# Substitutions at a nanobody–methyltransferase interface

The target is the demethylmenaquinone methyltransferase / 2-methoxy-6-polyprenyl-1,4-benzoquinol methylase of Micromonospora viridifaciens: MDAAKQTLVDVFAKRARNYDITSNFMYAAGMRIARYRRMSVDFLDLRPGDTVVDAGCGTGLNFPLILDRIGPTGRIIGVDFSGEMLAQAERRVAREGWTNVELIQADLETFEFPPCDGIIAFLSITLLPRYDETIARGYAALRPGRRWVVHDYKLPGWWPERMLHLLEPLIKPFGGSMDMAARRPWESIRRYGVDAAVIDRYFGFAVFAYGSAR

The starting binder is a 125-residue nanobody (VHH): QVQLQESGGGLVQAGGSLRLSCAASGGTISTYNMGWFRQAPGKEREFVAASTYITGLTYYADSVRGRFTISRDNAKNTVYLEMNSLKPEDTAVYYCAATPIVPPGGGRPSSYAFWGQGTQVTVSS

This is the structural model for those sequences.
């Protein structure tokens, strides 16, 4: 396992526990993230019975929203590298009594996507150095016409490129790096899919991107 | 690809105890959801017990809860099923199974990718 990937896993495991258990310091930020999560799931254009891969599922916060759309005959495959996040996801699945959610501990950069009707990566895909190849593999597994959805942070177009280094102190506490800030997964969504859309929010610092498999 | 071999079956009197072992090779059990299933003559294969690899949660069929215990020994790459207070209706071929997914509730036979060849347990009255 890459040491950089292990460091990110450790950081996100710690934050997942704090977010789910105790901290509400950023109530307004939490409401925005919840709204963006609902928007991202809506972009999947899901139908009853669909199979959805939640790529980087964390503690399973997308699961109830996805289940509302695919119903009891659908299927969720939650994938995450972090055993700590998946432990919380497993407890959530057990507590909620869901019978159609499967969990897999795997590295998304090598994960073999099963045939599916939707893929969502919510605040996860820019963590991958080889995100472009991962998006391509996901498209190959999607049934024709079905959607890949990505939501992540980005630099707005009005941000001066020569000042990129000033962002590092702002993102490093969240496990971010300047390499993550430079990643452009919406370009991969557009490159490998059709009928793609890229939607900016939060003054250009947040992005949604989706596309359909050929 | 993991390969599984059960052992420890045999004939035992009702009320007795037996411990089944499932030795794994070609893979490590620490990355697999491990399960025990059984099949009596003329019946379909049914779930007995499972242990998840992520949290170590255990699941049991209602018919064996409180009497059977699933456990792991990662150092020996082996999964056990300790069976106590055995009844004649526990008579079956017992199968060990593995899968890299965590199915809800311990799963069904279709949830599991790799299977052992089975070991016979016969409980006499």
């Amino acid at each position: 396992m890459d040491a950089a990937k292990q460091t990110l896993v450790d950081v996100f495991a710690k934050r997942a526990r704090n977010y789910d258990i105790t901290s509400n310091f950023m109530y307004a930020a939490g409401m925005r993230i919840a709204r963006y999560r609902r928007m991202s799931v809506d972009f999947l254009d899901l139908r009853p019975g669909d199979t959805v891969v939640d790529a980087g599922c964390g503690t399973g916060l997308n699961f109830p929203l996805i289940l509302d759309r695919i119903g009891p005959t659908g299927r969720i495959i939650g994938v995450d590298f972090s055993g700590e996040m998946l432990a919380q996801a497993e407890r959530r699945v057990a507590r909620e009594g869901w019978t159609n959610v499967e969990l897999i501990q795997a590295d998304l950069e090598t994960f073999e996507f099963p045939p599916c009707d939707g893929i969502i990566a919510f605040l996860s895909i820019t963590l991958l150095p080889r995100y472009d190849e991962t998006i391509a593999r996901g498209y190959a597994a999607l049934r024709p016409g079905r959607r890949w959805v990505v939501h992540d942070y980005k630099l707005p177009g009005w941000w001066p490129e020569r000042m990129l280094h000033l962002l590092e102190p702002l993102i490093k506490p969240f496990g971010g790096s300047m390499d993550m800030a430079a990643r452009r997964p919406w370009e991969s969504i557009r490159r490998y899919g059709v009928d793609a859309a890229v939607i900016d929010r939060y003054f250009g610092f947040a992005v949604f991107a989706y596309g359909s498999a050929r | 690809q993991v390969q599984l071999q059960e052992s420890g079956g045999g004939l035992v009197q009702a009320g007795g105890s037996l411990r089944l072992s499932c030795a794994a090779s070609g893979g490590t059990i620490s990355t697999y959801n491990m399960g025990w299933f059984r099949q009596a003559p003329g019946k379909e294969r049914e779930f007995v017990a499972a242990s998840t690899y992520i949290t170590g949660l255990t699941y049991y069929a209602d018919s064996v809860r409180g009497r059977f215990t699933i456990s792991r020994d990662n150092a020996k790459n082996t999964v056990y099923l300790e069976m106590n207070s055995l009844k004649p209706e526990d008579t079956a071929v017992y199968y060990c199974a593995a899968t890299p997914i965590v199915p809800p509730g311990g799963g069904r036979p279709s949830s599991y990718a790799f299977w052992g060849q089975g070991t016979q347990v016969t409980v006499s009255s």

The site spans a target helix carrying L86, A87 and E90, a loop from W98 to N100, and a strand from V101 to Q105. The binder's CDR2 loop lies mainly against the helix, while CDR3 follows the loop and strand. Residues are numbered sequentially along each chain, without an antibody numbering scheme.

All structures and binding effects here are computed, not measured. Each mutant is built on and compared with the reference, meaning the best design so far.

## CDR2 and CDR3 across the helix and strand

Does Y53→V/Y59→R reduce the binder's affinity for the target? Yes, predicted affinity falls sharply. In the reference, binder Y53 hydrogen-bonds to the backbone of target Q105, and binder Y59 grazes target A94. A valine side chain cannot make that bond, but the mutant has no reliable modelled placement, and either substitution could be responsible.

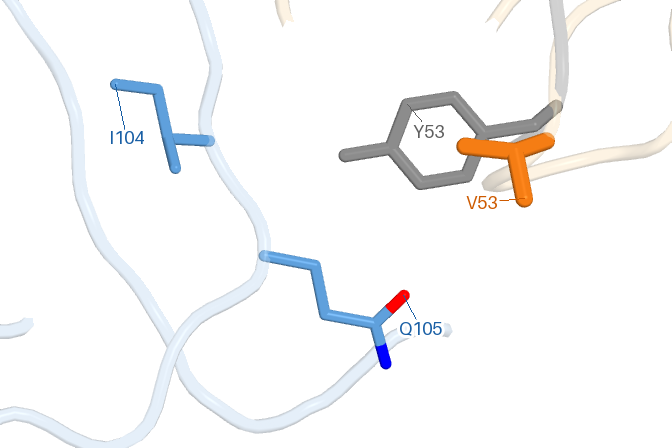
Y53→V beside target I104 and Q105, with the old side chain gray, the new one orange and target residues blue. Each close-up shows one of several predicted models, with close polar atoms joined by dashes; only those that persist from model to model count as bonds in the text.

Is the Y53→H/T55→R mutant a weaker or stronger partner? Much weaker, the prediction suggests. Binder T55 sits against target A87 and E90, hydrogen-bonding to E90 through both backbone and side chain. Arginine complements glutamate in charge but may be too long for this spot. With no dependable complex, its effect cannot be separated from that of shortening binder Y53.

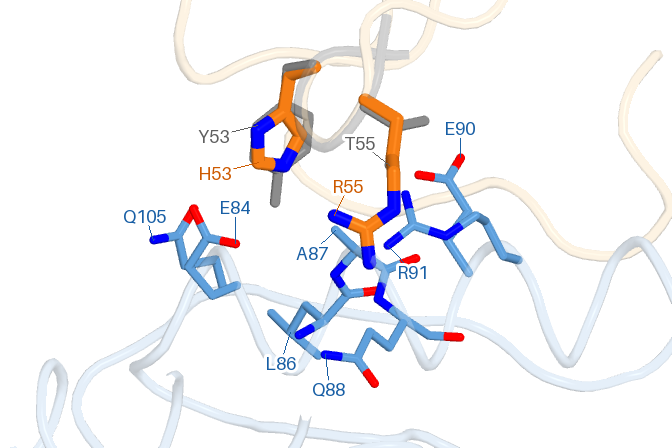
Y53→H/T55→R laid onto the reference pose, near target A87, E90, R91 and Q105.

Would I54→F/I101→V be a gain or a loss for binding? A large predicted loss. Binder I54 rests on target L86 and A87, and binder I101 on target E102 and I104. Phenylalanine may crowd the helix while valine reaches less of the strand, though the mutant's position is too uncertain to confirm either idea.

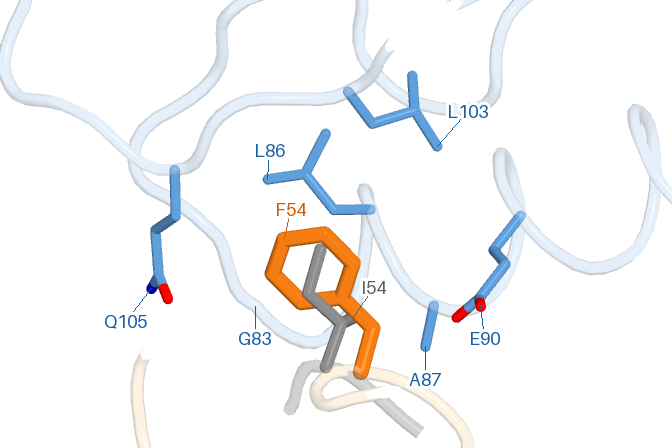
I54→F among target G83, L86, A87 and E90.

With V102→F/P104→M, would the binder hold the target more firmly? No, far less firmly in the model. Binder V102 fits between target E90 and L103 and shares a backbone hydrogen bond with L103, while binder P104 meets target T99 and V101. No convincing complex emerges. A bulky ring might push the backbones apart, and losing proline might loosen CDR3.

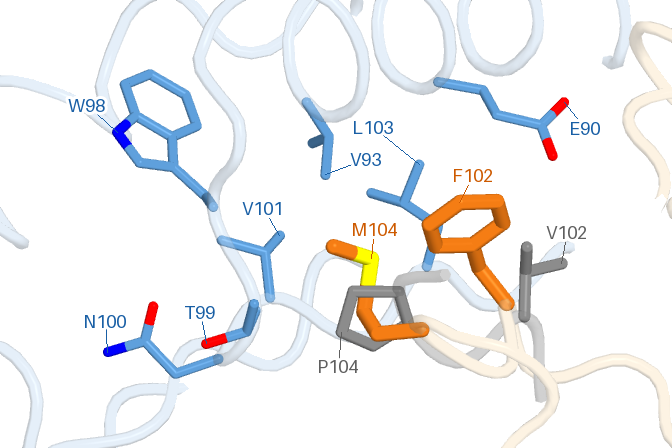
V102→F/P104→M near target E90, T99, V101 and L103.

What would you expect from Y53→R? Expect roughly unchanged binding, so the reference stays. Arginine hydrogen-bonds to the backbone of target L103, where tyrosine reaches that of Q105, and several neighbouring contacts rearrange. Another long hydrogen-bond donor can apparently serve this strand about equally well.

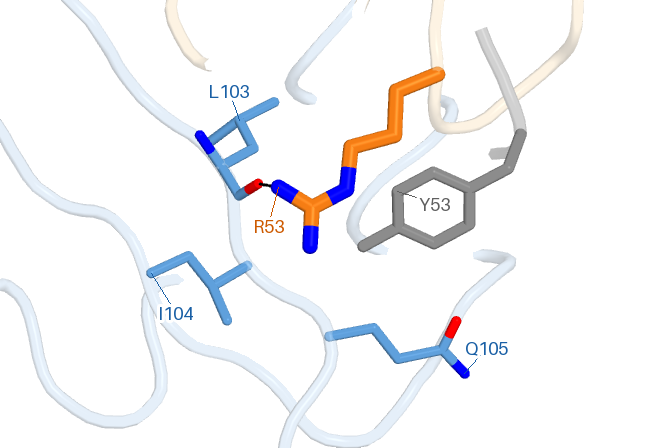
Y53→R beside target L103, I104 and Q105.

Does I101→L reduce affinity? No, predicted affinity rises, and this mutant becomes the reference. Isoleucine contacts target E102 and I104, whereas leucine lies against target R75, N100, V101 and E102. Binder P100 gains contact with target E102, and binder Y53 bonds to the backbone of target L103. Binder V102 reaches target V93 but loses its backbone bond. Moving the side-chain branch one carbon outward plausibly lets the same nonpolar bulk fit the strand better.

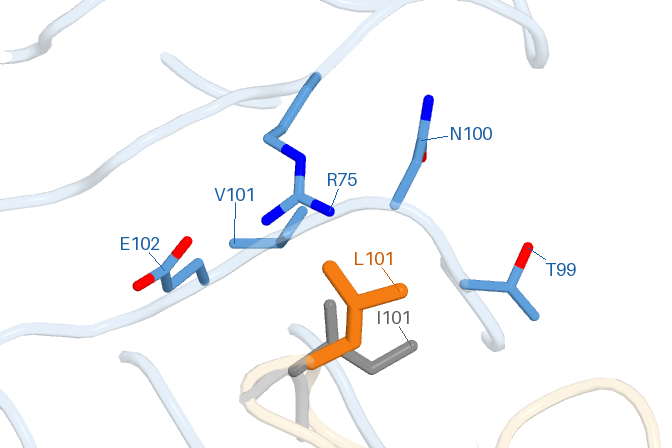
I101→L near target R75, N100, V101 and E102, with the old binder laid onto the new pose.

## Around target E90 and the interface rim

Is the T52→M/L57→R mutant a weaker or stronger partner? Weaker, by prediction. Methionine keeps threonine's contact with target E90 but lacks the hydroxyl that bonds to it. Binder L57 only brushes E90, and its arginine replacement lands near the positive charge of target R91. Both the missing bond and charge repulsion could contribute.

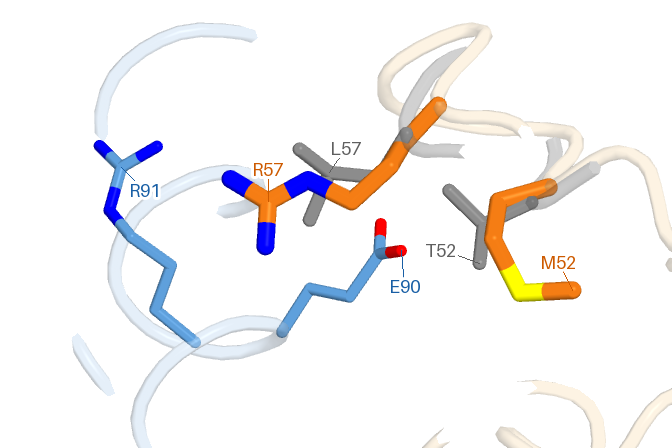
T52→M/L57→R beside target E90 and R91.

Would N33→S/L57→A be a gain or a loss? A predicted gain, and both substitutions join L101 in the reference. Both old side chains skim target E90. Alanine still does, while serine, in CDR1, has no lasting target contact.

The binder shifts, restoring the backbone bond between its V102 and target L103. Binder Y53 settles against target Q105 and gives up its bond to L103, binder P100 moves from target E102 to I104, and binder L101 leaves target N100. Smaller rim residues may let the loops seat better, though this mutant alone cannot divide the credit.

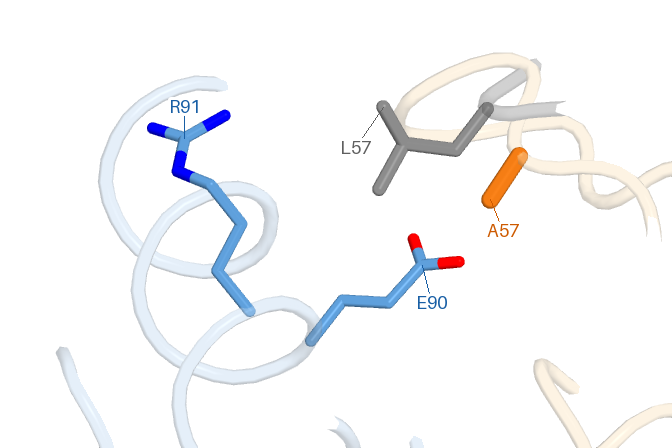
L57→A beside target E90 and R91.

With S111→F, would the binder hold on more firmly? No, it is predicted to hold less firmly. Phenylalanine turns a glancing contact with target E102 into a fuller one, but binder P100 loses target I104. An aromatic ring against an acidic residue seems a poor trade for that nonpolar contact.

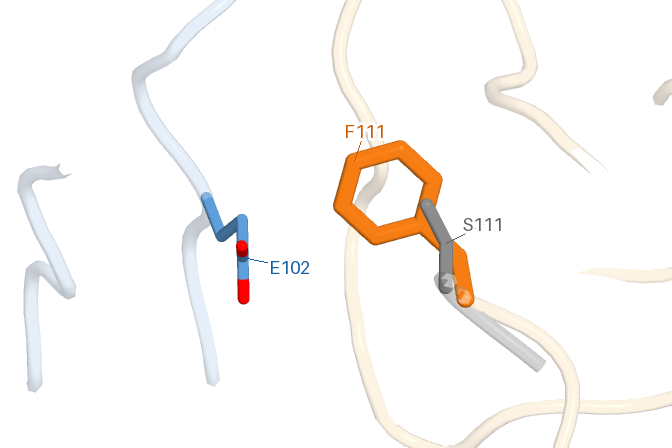
S111→F beside target E102.

What would you expect from T52→R/V102→H? Expect much weaker binding. Binder T52 and V102 both touch target E90 in the reference, and V102 also pairs with the backbone of target L103. The mutant cannot be placed with confidence. Larger polar side chains may not fit here, even when one offers E90 an opposite charge.

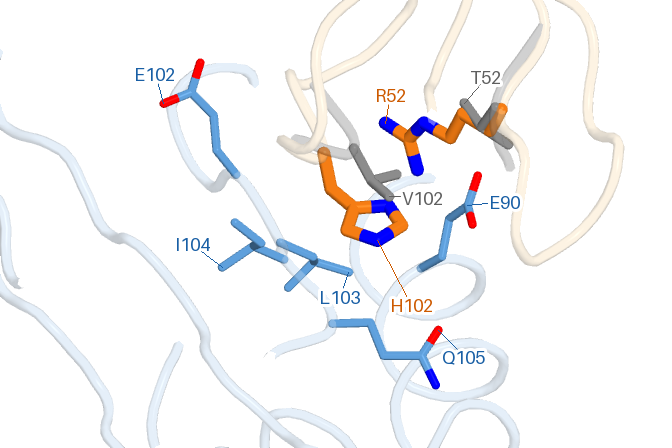
T52→R/V102→H laid onto the reference pose, near target E90, E102 and L103.

Does Y112→S reduce affinity? Yes, computed affinity drops steeply. Binder Y112 has no persistent target contact, and serine only just reaches target R75. Yet the whole binder moves: its Y53 leaves target Q105 for the L103 backbone, its P100 loses target I104, and its I54 gains target E90. The tyrosine may support the shape of CDR3 from within the nanobody.

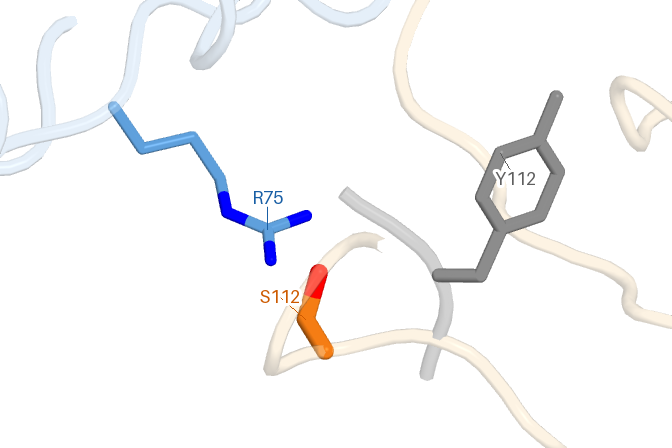
Y112→S near target R75, with the old binder laid onto the new pose.

Is the T52→S mutant a weaker or stronger partner? Neither, as modelled, and the reference keeps threonine. Serine preserves the hydrogen bond to target E90 but loses the close packing, while binder Y59 gains a bond to E90. This suggests that the hydroxyl matters more than the methyl group, although the new bond may compensate.

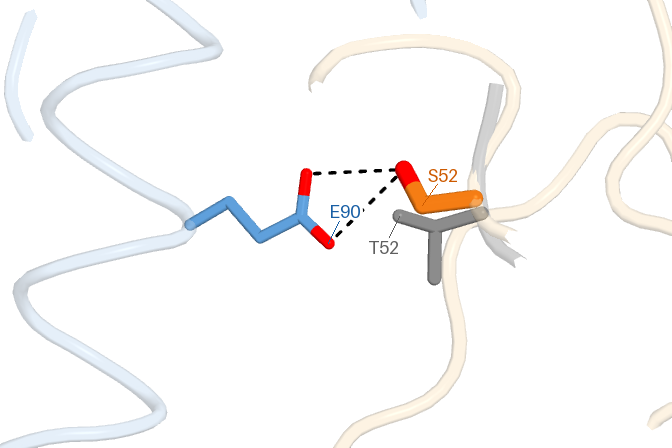
T52→S beside target E90.

Would S33→N be a gain or a loss? A large loss, according to the prediction. This reversal isolates binder position 33 and shows that serine is favored when A57 is present. Neither residue contacts the target steadily. Binder V102 loses target E90, and binder P104 trades target E102 for W98, so the effect is probably indirect, perhaps through the seating of CDR3.

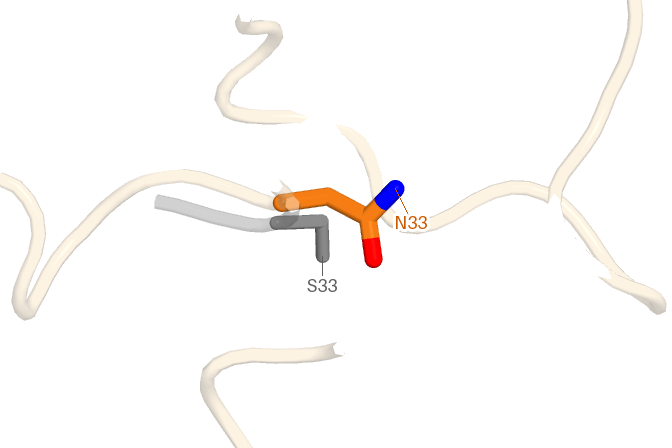
S33→N, with no target residue close enough to be drawn.

## The CDR3 loop and the CDR2 tip

With P100→R/L101→I, would the binder grip more firmly? No, the modelled grip is weaker. Proline rests against target I104, whereas arginine only skims target L103 and I104. Isoleucine keeps leucine's contacts with target E102 and I104. Losing proline's fit and rigidity may hurt, but the earlier preference for leucine means both substitutions are suspects.

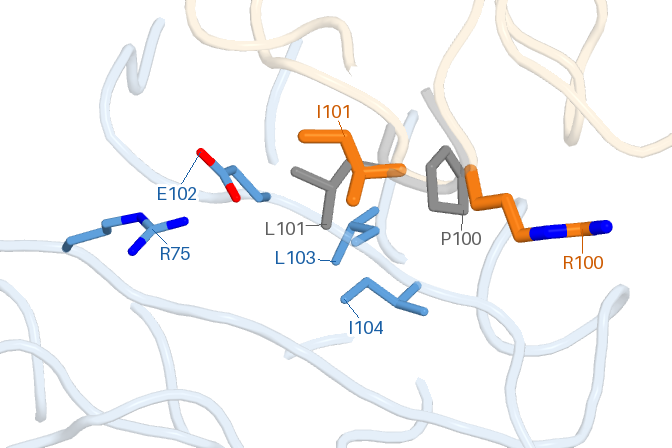
P100→R/L101→I near target R75, E102, L103 and I104.

What would you expect from P100→R/R108→Y? Expect far weaker binding. Binder R100 forms a salt bridge with target E102, and neither residue at binder position 108 holds a target contact. The binder shifts, however, separating its Y53 from target Q105 and breaking the backbone bond between its V102 and target L103. The salt bridge and other new contacts apparently cannot offset the altered alignment, which either substitution might cause.

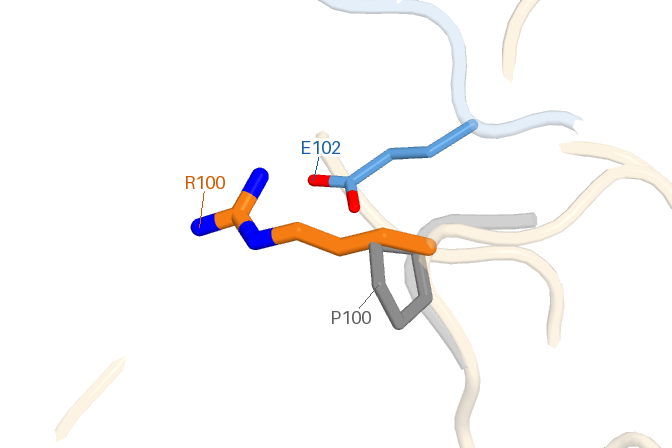
P100→R beside target E102, with the old binder laid onto the new pose.

Does T55→V/L101→F reduce affinity? Yes, predicted affinity is much lower. Valine resembles threonine in shape but has no hydroxyl for target E90, and phenylalanine may be too bulky for leucine's place against target E102 and I104. No trustworthy arrangement is found, so both explanations remain inferences.

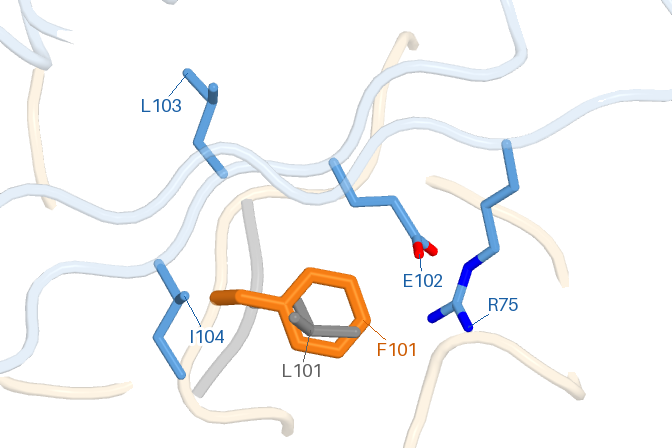
L101→F laid onto the reference pose, near target R75, E102, L103 and I104.

Is the G106→I mutant a weaker or stronger partner? Far weaker, in the computed result. Binder G106 makes no stable target contact, and the mutant has no well-defined placement, so contacts do not explain this. Glycine may allow a CDR3 turn that a bulky, branched residue cannot adopt.

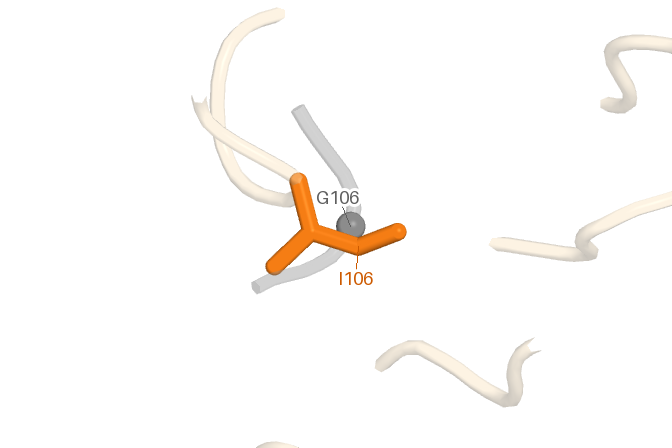
G106→I, with no target residue near enough to be shown.

Would I54→F/T55→N be a gain or a loss? A heavy predicted loss. These binder positions cover target L86, A87 and E90 in the reference, and the mutant yields no credible complex. Asparagine can donate hydrogen bonds, but with a different geometry from threonine, and phenylalanine may again crowd the helix. Neither is tested alone.

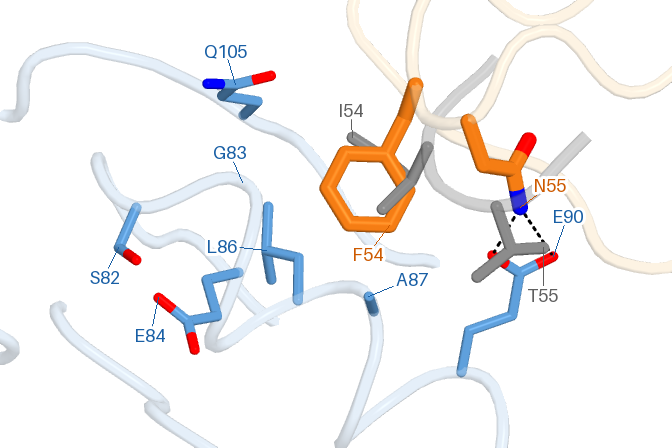
I54→F/T55→N near target G83, L86, A87 and E90.

## The whole interface

The best design carries N33→S/L57→A/I101→L. Its interface is confidently modelled, and its predicted binding is far better than that of the starting binder.

Its sequence is: QVQLQESGGGLVQAGGSLRLSCAASGGTISTYSMGWFRQAPGKEREFVAASTYITGATYYADSVRGRFTISRDNAKNTVYLEMNSLKPEDTAVYYCAATPLVPPGGGRPSSYAFWGQGTQVTVSS

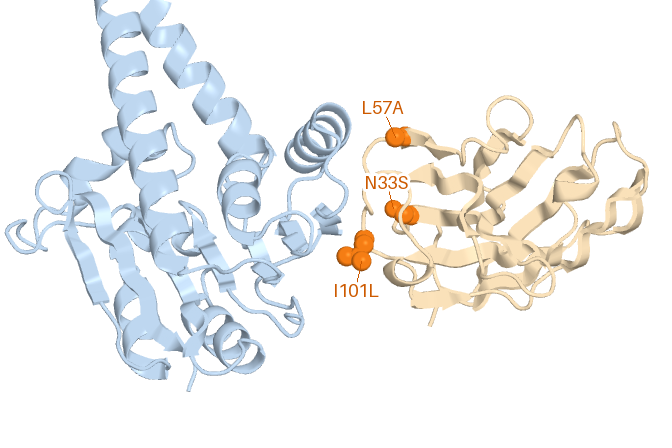
The final complex, with the target pale blue, the binder pale orange and side chains that differ from the start as orange spheres.

On the helix, the predictions favor small hydroxyl-bearing residues facing target E90: threonine or serine at binder position 52, and threonine at 55. Binder I54 supplies aliphatic cover for target L86 and A87. Along the strand, they favor a long hydrogen-bond donor at binder position 53, either tyrosine or arginine, and a compact nonpolar CDR3 surface of P100, L101, V102 and P104, with V102 paired to the backbone of target L103. Leucine's advantage is isolated by a single substitution, while the evidence for binder positions 54, 55, 100, 102 and 104 comes from contacts and paired substitutions.

Around these contacts, the predictions favor serine at binder position 33 alongside alanine at 57, with G106 and Y112 retained. They argue against added bulk around target E90, positive charge beside target R91, and new contacts with target E102 that come at the cost of the fit between binder P100 and target I104.